Mutating a minibinder against bacterial ribosome-recycling factor

The binder covered a helical surface of bacterial ribosome-recycling factor, where acidic, basic and polar side chains surrounded a patch of leucine, methionine and valine. All structures and binding outcomes here were computed, and none was tested by experiment.

Target sequence: MDELIKMVVDQAGDHMNKSVKHLILELQKIRAGKASPDMLDGVKVDYYGSETPLNQVANVSATDARTITISPWEKNMIPKIEKAIRDANLGFNPGSDGDAVRVPVPSLTEERRKDLVKQAKALGEHAKVAIRQVRKDSNNELKKLQKEENLSEDMIKQGEAKVQEHTDTYTKQVDDILSEKEAQIMTV

Starting binder, 92 residues: SDYDKLTPAQKAEYDRVAAVVDKFLKERPGSKPAVRRLAYAQVDDVGFALSQPNPTEADLERARQRKEQIKKLFRKYLPPEQAKELEEKLDQ

This is the structural model for those sequences.
Amino acid sequence: MDELIKMVVDQAGDHMNKSVKHLILELQKIRAGKASPDMLDGVKVDYYGSETPLNQVANVSATDARTITISPWEKNMIPKIEKAIRDANLGFNPGSDGDAVRVPVPSLTEERRKDLVKQAKALGEHAKVAIRQVRKDSNNELKKLQKEENLSEDMIKQGEAKVQEHTDTYTKQVDDILSEKEAQIMTV
Amino acid sequence: SDYDKLTPAQKAEYDRVAAVVDKFLKERPGSKPAVRRLAYAQVDDVGFALSQPNPTEADLERARQRKEQIKKLFRKYLPPEQAKELEEKLDQ
């Protein structure tokens, strides 16, 4: 394949990959209702007079779909951790079992889950539109390059085929990412 | 913009790579808009690879691959001595 055509094809793949990575970041903003340690990322705890991120004074894990468990390195921090979570006004009501702080995470309603799936699918569709736009722009660039550098029709057809191969690959990645997110949202 | 997210050292590297490509495009007679866009796209890809907060080996390899593509443009459009000179500047 011609070196200039390869550069256009490689650039197309990079731009499509950026669209997929953007989708992943946007989907992370859709809370699945399943317990996750990052639900508490903004919580800071008074640790010997210093406001300290929660994950620096405790192990924070999702022990099941409805519970975040906070295991502090120092058990005497339990009351301060409970207070910090309540004071953060995140709608959580923490409790203690003497060894750890447990934060119940309310289940999503079925209607809310369907709405979140709809939002995820819309983001996925926008990513696919972006991928198809990259294909269109790349194919147009190949035609401009063909005229400018007097490249053969066979060379351009090879480049267009490779751009389409990228399109299919990244479109499938979008579908796979959406399927995984939908399963996550629908898990009780 | 992505350029604004770069550290001063990363900005210096981006600007250095861009300056070498600018010299390449200036030394070529005649306008070639598609080749010009392609050359600047490679510079931008180097900048994106360097913008990662903790670049992986894969990020660094991608940057090296884009610099190699820039060198291929030098070899295609310049006499060998001039191409070698710019390749050496690109590797600094």

The binder's second and third helices lay across target residues Glu3 to Lys21, while the start of helix 2 and nearby residues met Glu141 to Glu149. Each design was made from, and compared with, the best so far, called the parent sequence.

1. Q69K+L73I was predicted to bind much more weakly and was discarded. In the parent, both helix 3 residues rested on target Met7, and Gln69 hydrogen-bonded to target Asp10. The mutant could not be placed on the target with confidence, so its contacts were unknown and neither mutation could be blamed individually.

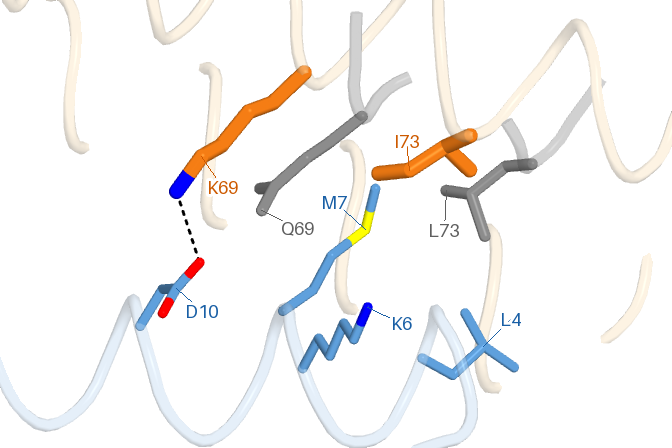
Q69K+L73I near target Lys6, Met7 and Asp10, with old side chains gray, new ones orange and target residues blue. Each close-up shows one of several predicted models, with close polar atoms joined by dashes; some don't hold up in repeat predictions, and the text doesn't count them.

2. With K32N, predicted binding was weaker, so the parent stayed. The binder's loop residue Lys32 had lain against target Glu148 and formed a salt bridge with Glu149. Asparagine kept only a hydrogen bond to Glu149, and binder Ala34 lost its backbone hydrogen bond to Glu148. A short, neutral side chain probably suited this acidic pair less well.

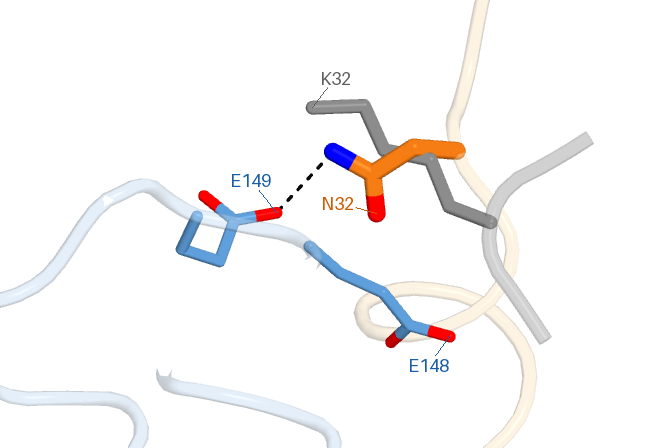
K32N beside target Glu148 and Glu149.

3. V46I was predicted to bind more tightly and became the parent sequence. Neither valine nor isoleucine at this helix 2 position touched the target consistently, so the contacts did not explain the gain. The extra methyl group may have improved packing within the binder.

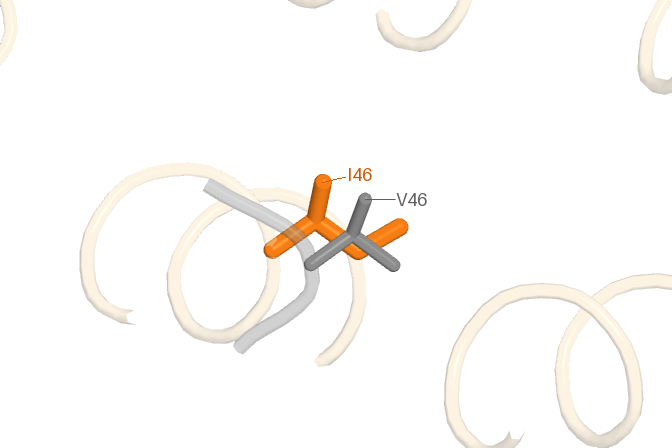
V46I, with no target residue close enough to be drawn.

4. The design carrying Q42L was predicted to bind far more weakly and was dropped. In helix 2, glutamine and leucine alike only grazed target Met7 and Gln11. Farther away, binder Lys32, Ala34 and Val35 lost their contacts with target Glu148, although binder Arg37 gained a salt bridge to it. Replacing a polar amide with a hydrophobic group may have shifted how the helix sat.

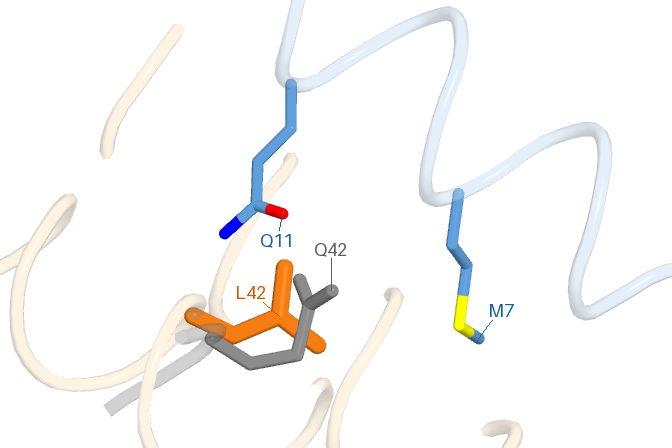
Q42L next to target Met7 and Gln11.

5. R37D left predicted binding about the same and was not kept. Arg37, in helix 2, had formed a salt bridge with target Glu141 but also sat near the like charge of target Lys144. Aspartate made no lasting contact. Losing an attraction and a repulsion together may have roughly cancelled out.

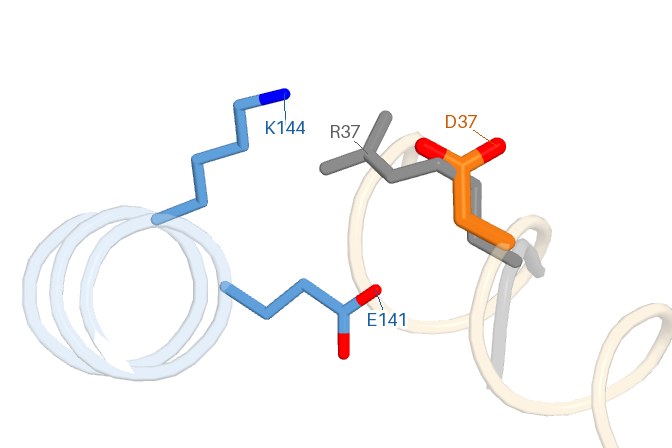
R37D with target Glu141 and Lys144.

6. For K32R+L38K, the prediction was weaker binding, and the parent was retained. Binder Arg32 kept the salt bridge to target Glu149 but not the packing on Glu148. In helix 2, Lys38 lay on target Leu4 and Met7 as leucine had, and added a salt bridge to Glu141. Binder Ala34 and Val35, however, lost their backbone hydrogen bonds to Glu148. A charge on the hydrophobic patch may have been costly, though the two mutations were not separated.

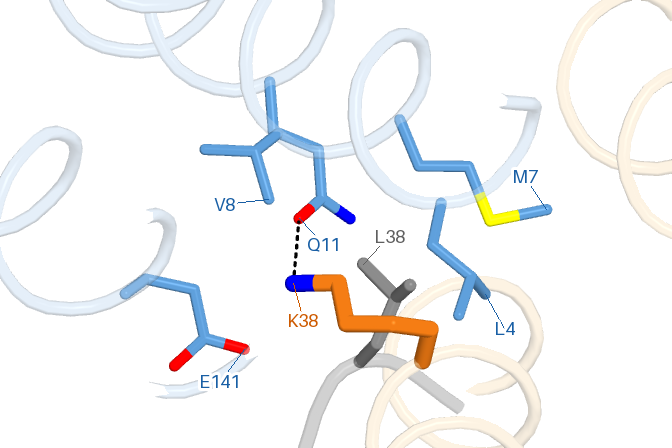
L38K among target Leu4, Met7, Val8, Gln11 and Glu141.

7. A41N was predicted to bind about as tightly as the parent, which stayed in place. Alanine and asparagine at this helix 2 position both just brushed target Gln11. A backbone hydrogen bond appeared between binder Leu38 and Gln11, without an evident benefit.

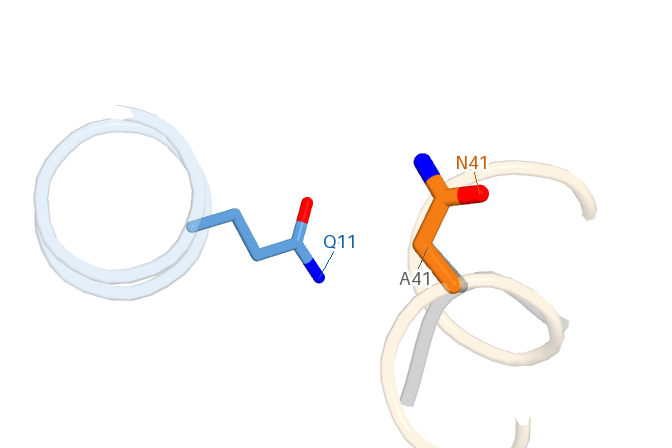
A41N beside target Gln11.

8. K23E+D45S gave tighter predicted binding, and both mutations were carried forward. Binder position 23, in helix 1, had no persistent target contact with either residue. Asp45, in helix 2, had hydrogen-bonded to target Gln11 while lying close to the negative charge of target Asp14. Serine instead packed against Asp14 and hydrogen-bonded to it. Turning a repulsion into a hydrogen bond was a plausible reason for the gain, but neither mutation was tried alone.

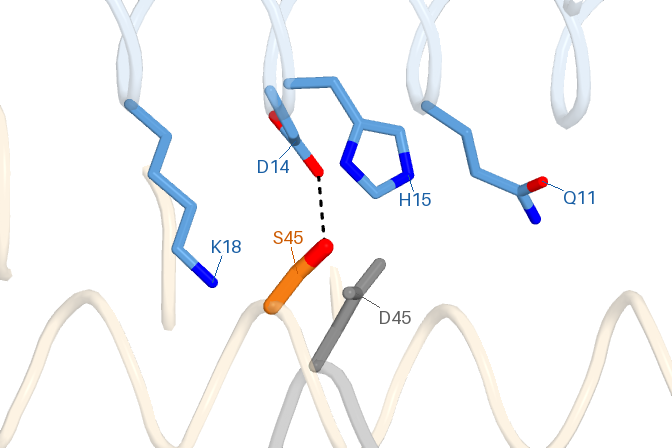
D45S with target Gln11, Asp14, His15 and Lys18.

9. Predicted binding was essentially unchanged by F48M, which was not adopted. Phe48, in helix 2, had rested on target Lys18 and Lys21, whereas methionine rested on His15 and Lys18. Lysine offers a long hydrocarbon stretch beneath its charge, and either large nonpolar side chain could apparently cover it.

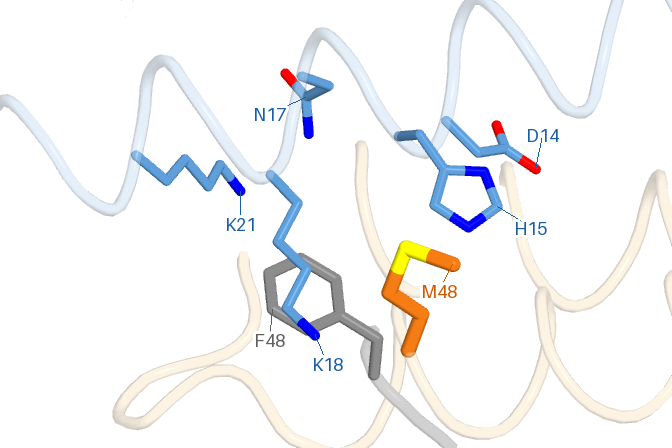
F48M near target Asp14, His15, Asn17, Lys18 and Lys21.

10. K32R+F48N was predicted to bind more weakly and was set aside. Binder Arg32 preserved the salt bridge to target Glu149. Asn48 scarcely reached target Lys18 and gave up phenylalanine's contact with Lys21. The lost packing was a possible cause, though this design alone could not establish that.

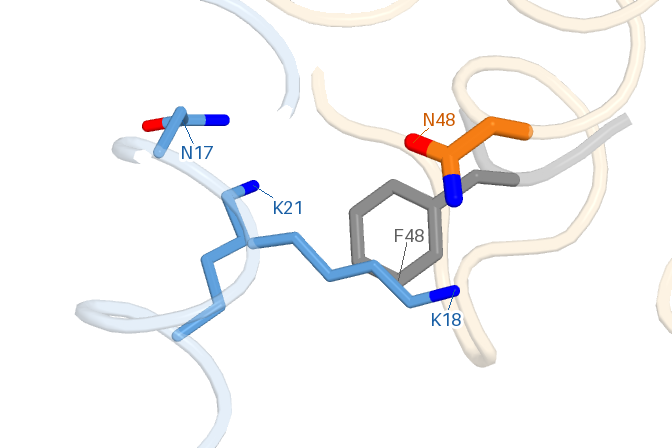
F48N with target Asn17, Lys18 and Lys21.

11. On its own, F48N was predicted to bind much more weakly, so the parent again stayed. Binder Asn48 packed on target Lys18 but not Lys21, and binder Gln69 and Lys76 lost contact with target Met7 and Leu4. Taken with the methionine result, this suggested that position 48 needed nonpolar bulk. The contacts did not explain why the loss was milder alongside K32R.

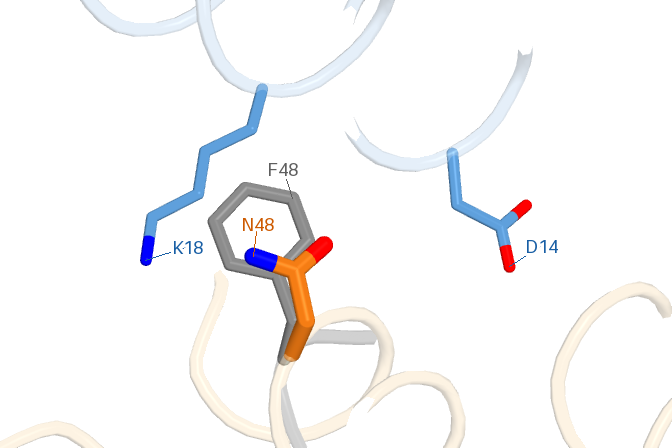
F48N near target Asp14 and Lys18, with the old binder laid onto the new pose.

12. Q69A made little difference to predicted binding and was not retained. Gln69, in helix 3, had packed on target Met7 and Asp10 and hydrogen-bonded to Asp10, while alanine only skimmed Met7. That hydrogen bond seemed dispensable, perhaps because water could satisfy the same polar groups.

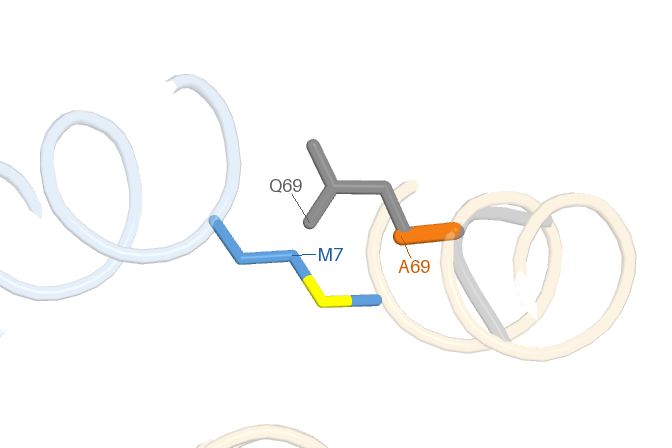
Q69A beside target Met7, with the old binder laid onto the new pose.

13. The A41G design was predicted to bind more tightly and became the parent sequence. Binder Ala41 had by now packed on target Gln11, which glycine hardly touched. Binder Lys32 and Ala34 regained contacts with target Glu148, and Ala34 with Leu145, while salt bridges from binder Arg37 to Glu148 and Asp59 to Lys21 disappeared. Removing the side chain may have let helix 2 settle differently, though simple crowding was a doubtful explanation, since the larger asparagine had been tolerated earlier.

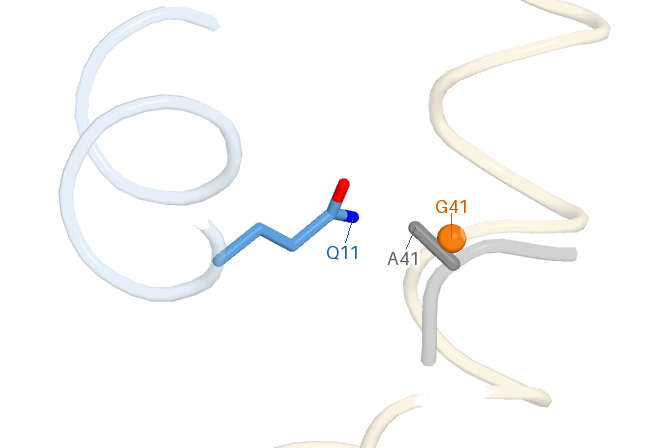
A41G next to target Gln11.

14. With Q65E, predicted binding stayed about level, and the mutation was left out. Neither residue at this helix 3 position made sustained contact with the target, so the added negative charge had no evident partner there.

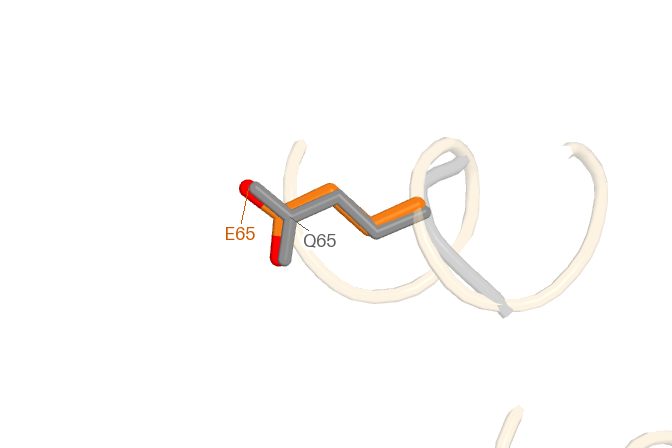
Q65E, with no target residue near enough to be drawn.

15. Q82K was predicted to bind much as the parent did and was not taken up. This helix 4 position had no regular target contact as glutamine or lysine, consistent with the lack of effect.

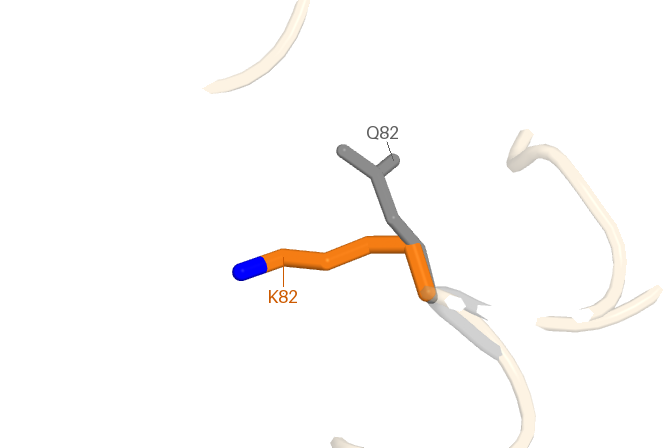
Q82K, with no target residue within drawing range.

The best sequence was design 13, carrying K23E+A41G+D45S+V46I. It was predicted to bind much more tightly than the starting binder, with a confidently modelled interface.

Final binder: SDYDKLTPAQKAEYDRVAAVVDEFLKERPGSKPAVRRLAYGQVDSIGFALSQPNPTEADLERARQRKEQIKKLFRKYLPPEQAKELEEKLDQ

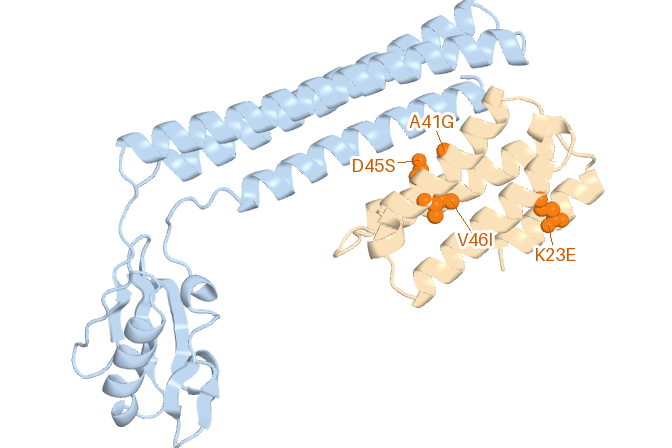
The final complex, with the target pale blue, the binder pale orange and side chains that differ from the start as orange spheres.

The predictions favored a binder that held both ends of this surface. At one end, a lysine at binder position 32 and the backbone of Ala34 and Val35 engaged target Glu148 and Glu149. At the other, a large nonpolar residue at position 48, phenylalanine or methionine, covered target Lys18. Between them, binder Leu38 and Leu73 lay on the hydrophobic patch around target Met7, and binder Gln42 hydrogen-bonded to target Gln11. Target Asp14 was met by binder Arg62, Arg66 and a neutral Ser45, the last introduced together with Glu23. Glycine at 41 and isoleucine at 46 were also favored, for less clear reasons, while the side chains of binder Arg37 and Gln69 appeared replaceable.

The predictions argued against asparagine at binder position 32 or 48 and leucine at 42. More tentatively, because the evidence came from paired mutations, they disfavored lysine at 38, Q69K+L73I, and an acidic residue at 45 facing target Asp14.